# Minibinder versus methyltransferase: reading an interface edit by edit

The target's I47 is a greasy side chain in polar company: N45 and G46 lie just before it, and N50 one helical turn on. In the starting design, V25, V34 and L39 of the binder all rest against it. Around this spot, the target offers mostly helices, with R10 and R24 adding positive charge and E172 and E176 negative.

The target is a methyltransferase type 11 protein from the Patescibacteria group, possibly one domain of it. Enzymes of this kind transfer methyl groups. The binder is a 77-residue minibinder with three helices.

Target sequence: MTPLKPTMDRLIGNDYWRSVMYSRIGLNHELKSIKGEGVEFGGSNGIIQNMLPLIKWGVRLYPQYDITRESSFERNWDVIIADQVLEHTAQPWDAIRLIGEHTKRMAIITVPFLIGIHPSPHDYWRMTPRIINDLTKPYFAHRDIQSWGNAKVNYWHAVYNRTSTLLANIPEPELEAELNNNDPKKPFVIWAVLTK

Starting binder sequence: MLAEFESGELALDYLRSFIEAVRRVRDAGSFRGVDPDLLVFVYFLDVRRRFEANAPPDEREDLRARADELYEEFLRS

The predicted pose of the binder on its target:
């Protein structure tokens, strides 16, 4: 019988909060049907891009492309992705405006909240769901803003500097409950799927 | 967080499509801090829970078995 839970060796060095976030983004029913062209600002692991199979993707990297500068938005795209990027900009409100002005269909944004300050090369902001909603409201009629986190995962992150240690220590019958243990007052990570 | 699946077949189609997307990323060698098995596992659990909650009782066991088979195929691949 194939094991349902990855072994401890495979969990070390990986952050299961990303697996939770990406899988929850992937349950959005619109992703599979959106056609056209898209761009991702920042480094890409390809996970979100591959959830939109009918989009032709480009990638734009700092410093050649600064998501806070109008010169980095010389065209419009059907879809724009900013995955763990905005917290690294000094003026994320400018980035959100430019995303809103240059997105024809959908934007996907993810940001940390109770994740500790991390190098890359600066970490400026922890934006709440409320400020994400308020800043995106002028540009997107539908704003699906969600989060995942709880006291347990936040404690394990603070002590061990990774959430995978918690997951490795949960008995398999309890794992599904922990993955669904969400406290909106204690977000570890926040994401938004925003549509025009 | 997510739209309800209208049918068990739609839910299985979503699971199949997600597995294929993860497989493409894995084959391209693009993983950065994300375990593809864990990513599919979380998605599989979410999909299975949703169609068990919403599927007619007489369809649940078949849908569960088919979802389990898709996940096990992924692990073997």
């Amino acid at each position: 019988m194939t094991p349902l839970k990855p072994t401890m060796d495979r969990l070390i060095g990986n952050d299961y909060w990303r697996s939770v976030m990406y899988s929850r983004i992937g349950l959005n029913h619109e992703l599979k049907s959106i056609k056209g062209e898209g761009v991702e600002f920042g480094g890409s692991n390809g996970i979100i891009q591959n959830m939109l199979p009918l989009i032709k993707w480009g990638v734009r990297l700092y410093p050649q492309y600064d998501i806070t500068r109008e010169s980095s938005f010389e065209r419009n795209w059907d879809v724009i992705i900013a995955d763990q990027v905005l917290e690294h900009t000094a003026q994320p409100w400018d980035a959100i405006r430019l995303i809103g002005e240059h997105t024809k269909r959908m934007a996907i944004i993810t940001v940390p909240f109770l994740i500790g300050i991390h190098p890359s090369p600066h970490d400026y902001w922890r934006m709440t769901p409320r400020i994400i909603n308020d800043l995106t409201k002028p540009y997107f009629a539908h704003r699906d803003i969600q989060s995942w986190g709880n006291a347990k995962v936040n404690y394990w992150h603070a002590v061990y500097n990774r959430t995978s240690t918690l997951l490795a220590n949960i008995p398999e019958p309890e794992l599904e409950a922990e993955l669904n243990n969400n406290d909106p007052k204690k977000p570890f990570v926040i994401w938004a799927v925003l549509t025009k | 967080m997510l739209a309800e699946f209208e049918s068990g077949e739609l839910a299985l189609d979503y699971l199949r499509s997600f597995i294929e997307a993860v497989r493409r990323v894995r084959d391209a060698g693009s993983f950065r801090g994300v375990d593809p098995d864990l990513l599919v596992f979380v998605y599989f659990l979410d999909v299975r829970r949703r169609f068990e909650a919403n599927a007619p009782p007489d369809e649940r066991e078949d849908l569960r078995a088919r979802a389990d088979e898709l996940y096990e195929e992924f692990l073997r691949s």

The structures are predicted, and every verdict on binding is computed from how well a structure prediction model rates the interface; nothing here is measured. Each mutant is compared with the working design, the best so far, and replaces it only if it ranks higher.

## L2->A/F5->L

What happens when two greasy residues in the binder's first loop are trimmed? L2 packs against the target's L27, and F5 against its H29. Alanine is much smaller than leucine, and leucine lacks the aromatic ring of phenylalanine.

Result: The mutant is inferior by the score, so the working design stays. Neither A2 nor L5 keeps a steady contact with the target, and the binder's placement shifts. Lost greasy surface is a likely reason, though the pair cannot be separated.

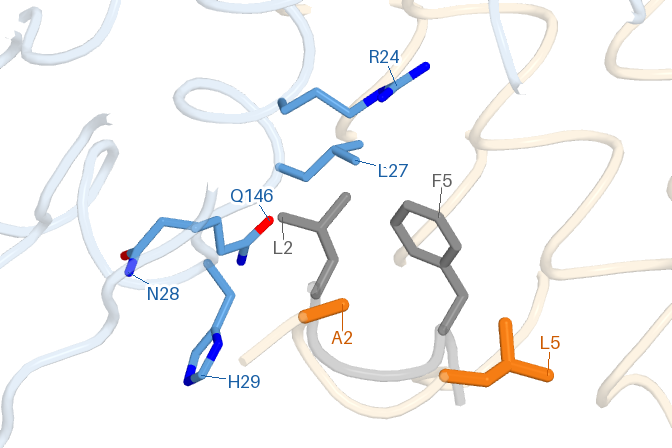
Close-up of L2->A/F5->L with target residues R24, L27, N28, H29 and Q146; the old side chains are gray, the new ones orange and the target's residues blue. These views use one predicted model apiece and draw its polar contacts as dashes; a bond that most other predictions lack is treated as absent in the text.

## L75->M

Can an edit matter where the binder has no steady contact? L75 sits near the end of helix 3, and methionine is a greasy but more flexible replacement.

Result: Predicted affinity decreases sharply, and the working design is unchanged. The model finds no placement for the mutant that it trusts. Since L75 touches nothing steadily, contacts do not explain the drop.

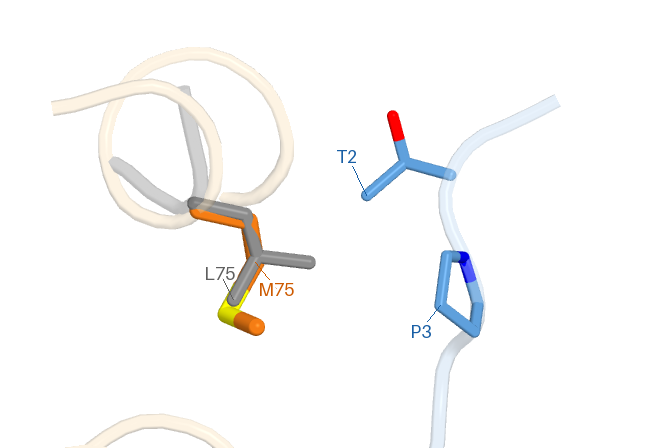
Close-up of L75->M, laid onto the earlier design's pose, with target residues T2 and P3.

## V25->A

Is valine the right size beside I47? On helix 1, V25 packs on the target's I47 and N50. Alanine stays nonpolar but gives up bulk.

Result: By the score, this mutant is superior, and it becomes the working design. A25 still packs on N50 but lets go of I47. Elsewhere, the backbone of M1 gains a hydrogen bond to the target's D144, and S30 packs on N45. The smaller side chain may let the two surfaces settle together more easily.

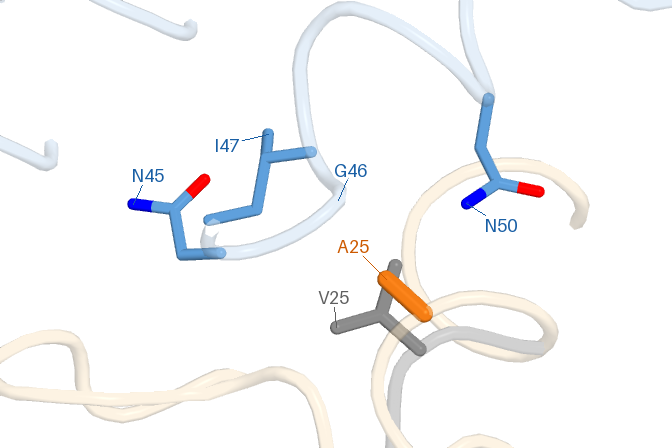
Close-up of V25->A with target residues N45, G46, I47 and N50.

## V34->Q

What if the loop residue before helix 2 becomes longer and polar? V34 packs on the target's R18, Y22 and I47.

Result: Predicted affinity falls by a large margin, and V34 remains. Q34 only grazes D15, R18, Y22, N45 and I47. M1 picks up H142, while L38 loses L167. Glutamine's extra length and polarity probably fit this spot less well than compact valine.

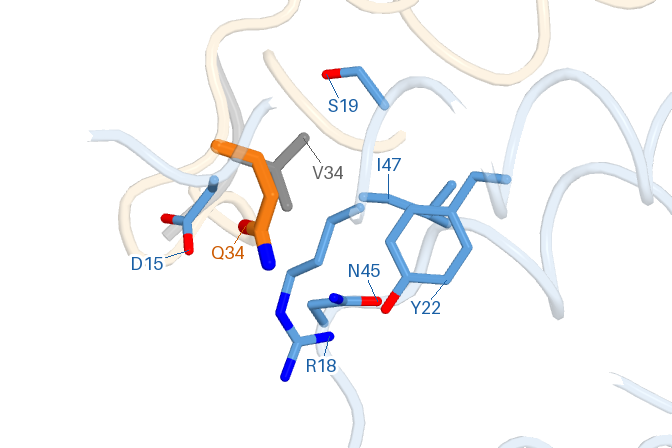
Close-up of V34->Q with target residues D15, R18, S19, Y22, N45 and I47.

## A3->P/L39->N

How does the interface take a proline in the first loop together with a polar residue on helix 2? A3 shares a backbone-to-backbone hydrogen bond with the target's L27. L39 packs on S19, Y22, S23 and I47.

Result: The mutant is far inferior by the score, leaving the working design in place. No trustworthy placement emerges, so there are no new contacts to read. Asparagine is a poor chemical match for the greasy side of L39's surroundings, but the proline may share the blame.

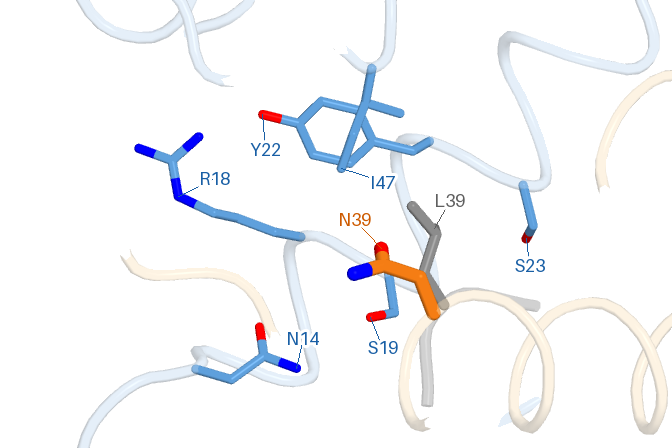
Close-up of L39->N with target residues N14, R18, S19, Y22, S23 and I47.

## A25->R/Y71->E

Could charge serve at both ends of the interface? A25, on helix 1, packs on the target's N50. On helix 3, the side chain of Y71 hydrogen-bonds to the backbone of L4 and packs on that residue. The edits bring in a long positive side chain and a negative one.

Result: A steep drop in predicted affinity; the working design holds. The model again reaches no confident arrangement. Arginine's bulk may be too much where alanine sits snugly, though the glutamate could also contribute.

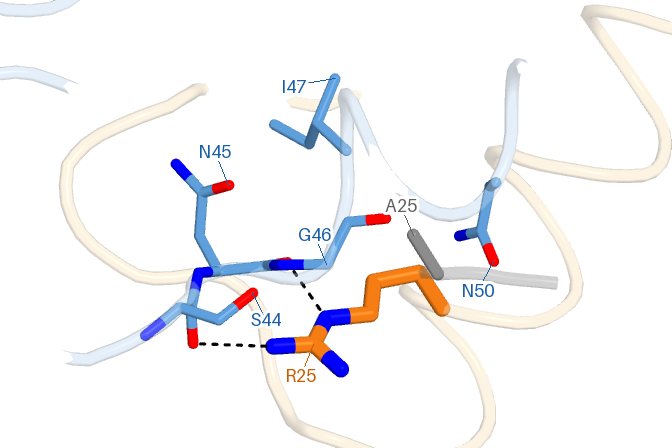
Close-up of A25->R with target residues S44, N45, G46, I47 and N50.

## D37->F/R49->F

Can aromatic rings stand in for two charged residues on helix 2? D37 packs on the target's R10 and forms a salt bridge with it. R49 packs on N180 and hydrogen-bonds to it.

Result: The mutant scores far below the working design, which is kept. F37 still packs on R10, but without a salt bridge, and F49 moves to E176. V42 gains S19 and L45 gains L179, yet these do not compensate. Losing the charge pair with R10 is a plausible cause, although the two edits are not separated.

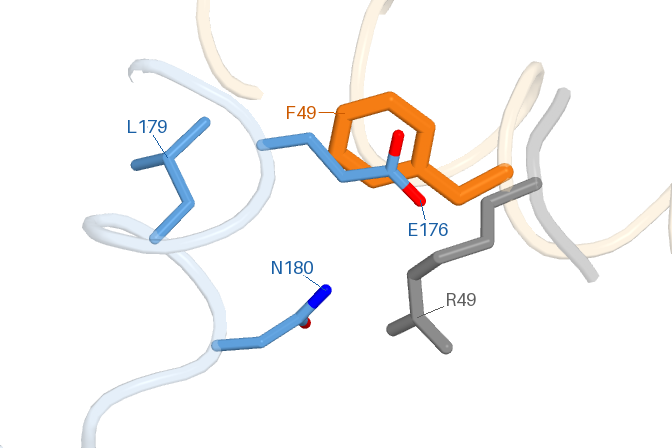
Close-up of R49->F with target residues E176, L179 and N180.

## L45->M/R48->D

What does helix 2 do with a more flexible greasy residue and a reversed charge? L45 lightly touches the target's E176 and L179. R48, nearby on the same helix, has no steady contact.

Result: Predicted affinity decreases greatly, and both original residues stay. The mutant has no reliable modelled placement. An aspartate near the target's acidic E176 may be unwelcome, but L45->M cannot be cleared.

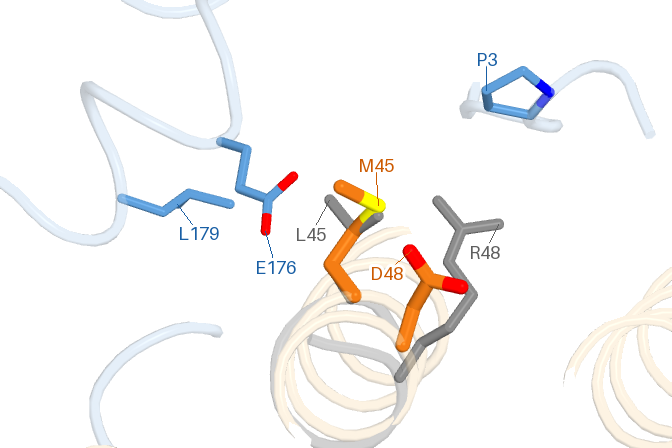
Close-up of L45->M/R48->D, laid onto the earlier design's pose, with target residues P3, E176 and L179.

## L2->Q/Y71->F

Can position 2 turn polar while position 71 loses its hydroxyl? L2 packs on the target's L27 and Q146. The side chain of Y71 hydrogen-bonds to the backbone of L4 and packs on L4.

Result: This mutant is superior by the score and becomes the working design. Q2 keeps L27, while F71 just brushes P3. M1 exchanges its hydrogen bond to D144 for a backbone-to-backbone one with H29. The contacts do not single out a cause, but the hydrogen bond from Y71 appears dispensable here.

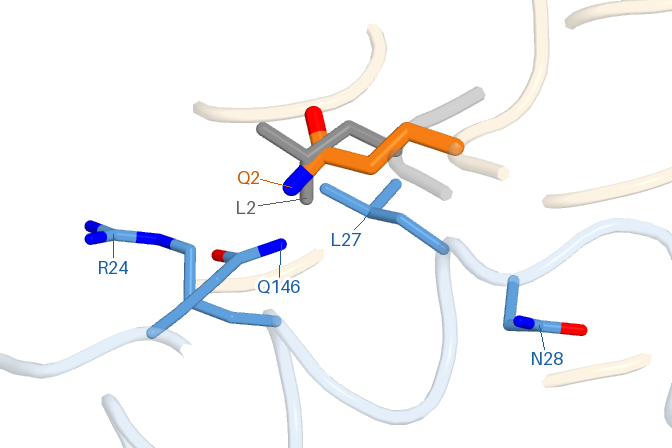
Close-up of L2->Q with target residues R24, L27, N28 and Q146.

## V34->Q/F41->L

Does glutamine at 34 fare differently in this new setting, alongside a smaller residue at 41? V34 now packs on the target's R18 and I47. F41, on helix 2, packs on K5, E172 and L175.

Result: Predicted affinity drops heavily, so neither edit is carried forward. Q34 holds R18 but not I47, and L41 makes only light contact with L4, T7 and L175. D46 also loses L27. Leucine probably fills less of the space that phenylalanine covered, but the share of each edit is unknown.

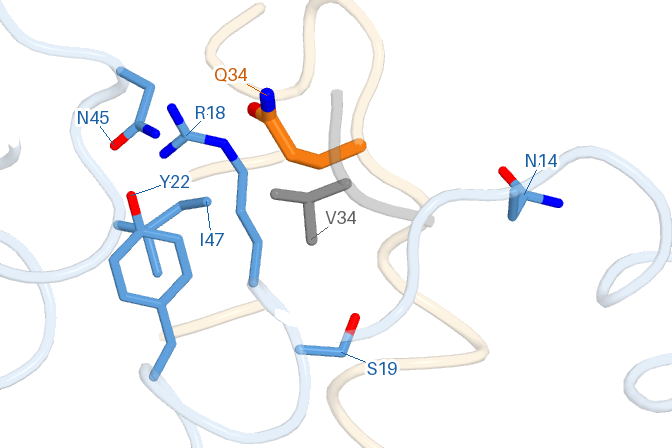
Close-up of V34->Q with target residues N14, R18, S19, Y22, N45 and I47.

## F31->L/R49->I

Can two nonpolar, branched side chains replace an aromatic and a charged one? F31, in the loop after helix 1, packs on the target's I47. R49 hydrogen-bonds to N180.

Result: The score favors the mutant, now the working design. L31 keeps I47, and I49 packs on E176. Backbone hydrogen bonds run from M1 to D144 and from A21 to N50. There are costs: A25 loses I47, V42 loses S23, D46 loses L27, and R50 comes close to the like-charged R24. Leucine may suit I47 with less bulk, but the gain belongs to the pair.

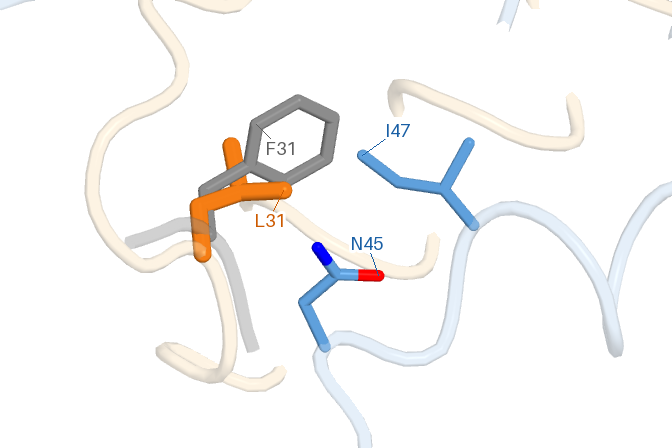
Close-up of F31->L with target residues N45 and I47.

## F5->H/V47->S

What if the binder's surface near L27 becomes more polar? F5 packs on the target's L27, and V47, on helix 2, touches it lightly.

Result: Far inferior by the score; the working design is retained. The model cannot settle on a placement. Both edits put polarity near a greasy leucine, which is a likely but unproven reason.

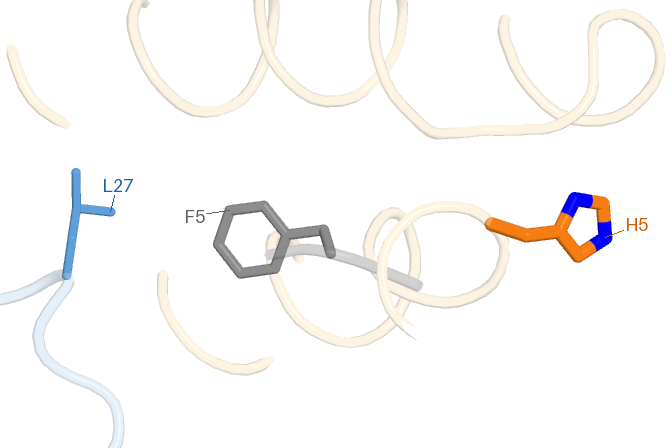
Close-up of F5->H, laid onto the earlier design's pose, with target residue L27.

## F44->K/F71->Q

Are two lightly used aromatics better replaced by polar residues? F44, on helix 2, has no steady target contact, and F71, on helix 3, barely reaches P3.

Result: Predicted affinity increases, and the mutant takes over as the working design. K44 forms a salt bridge with the target's E172; Q71 touches nothing steadily, and V34 loses I47. The new pairing of opposite charges is the likeliest source of the gain, though F71->Q came with it.

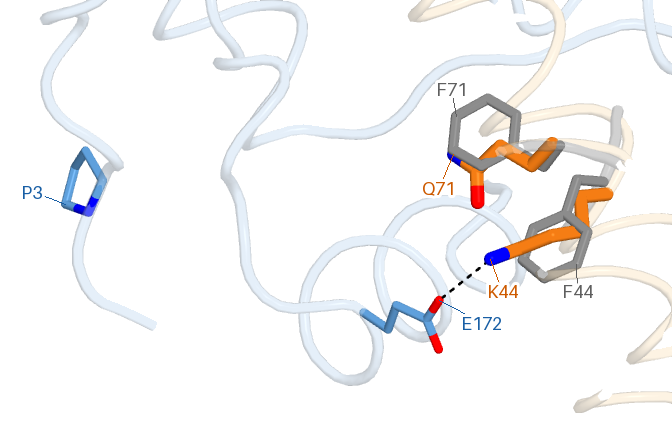
Close-up of F44->K/F71->Q with target residues P3 and E172.

## L39->K

Would a lysine also work at position 39, on the same helix? L39 packs on the target's S19 and I47.

Result: The mutant ranks far lower, and L39 stays. No confident placement is found. With only one edit, the fall belongs to this position: a charged side chain probably sits badly against I47.

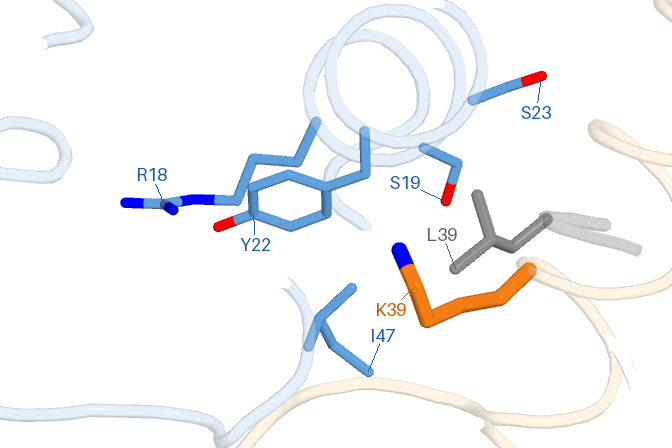
Close-up of L39->K with target residues R18, S19, Y22, S23 and I47.

## V34->M

If position 34 stays greasy, can it be longer? V34 packs on the target's R18 and Y22, and methionine keeps the nonpolar character while adding reach.

Result: Predicted affinity decreases strongly, and valine is kept. M34 holds R18 and Y22 and adds N45, while L45 packs on E176. But F18 loses S23 and G26, and L38 loses Y16. The longer side chain may disturb its neighbors' packing.

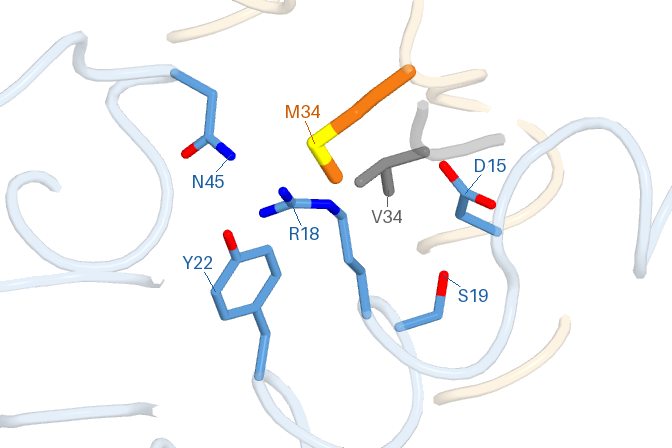
Close-up of V34->M with target residues D15, R18, S19, Y22 and N45.

## The best design

The best design is the working design that came out of F44->K/F71->Q. It differs from the start by L2->Q, V25->A, F31->L, F44->K, R49->I and Y71->Q, and its predicted affinity is far higher than the starting design's.

Final binder sequence: MQAEFESGELALDYLRSFIEAVRRARDAGSLRGVDPDLLVFVYKLDVRIRFEANAPPDEREDLRARADELQEEFLRS

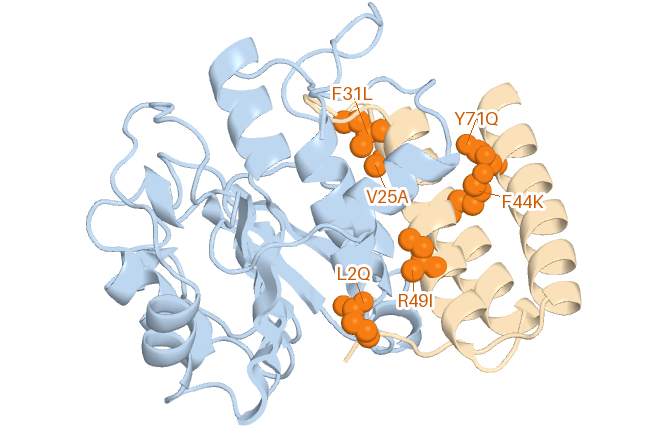
The whole final complex, with the target pale blue, the binder pale orange and the side chains that differ from the start shown as orange spheres.

## What this target wants from a binder

The predictions favor a compact, greasy center on the binder. Position 39 should stay leucine against the target's S19 and I47: lysine alone fails badly there, and asparagine fails in a pair. Position 34 favors valine beside R18 and Y22, since both longer replacements, glutamine and methionine, rank far lower on their own. At position 25, alanine beats valine; arginine does poorly, though only in a pair. Leucine at 31 keeps contact with I47.

At the edges, the predictions favor charge that answers charge. D37 pairs with the target's R10 and D46 with R24, while K44 and R48 face the acidic E172 and E176. The losses with D37->F and R48->D agree with this, but each came with a second edit.

The first loop looks best with phenylalanine at 5, over L27, and glutamine is accepted at 2. Position 71 needs no target contact in the final model. F18, F41 and Y43 add broad aromatic packing, of which only F41 was edited, and only in a pair.

What to avoid, then, is polarity or charge against I47, extra length at 34, and like charges face to face. The final model still has some of the last, with R50 near R24 and E52 near E176; no edit tested either binder residue.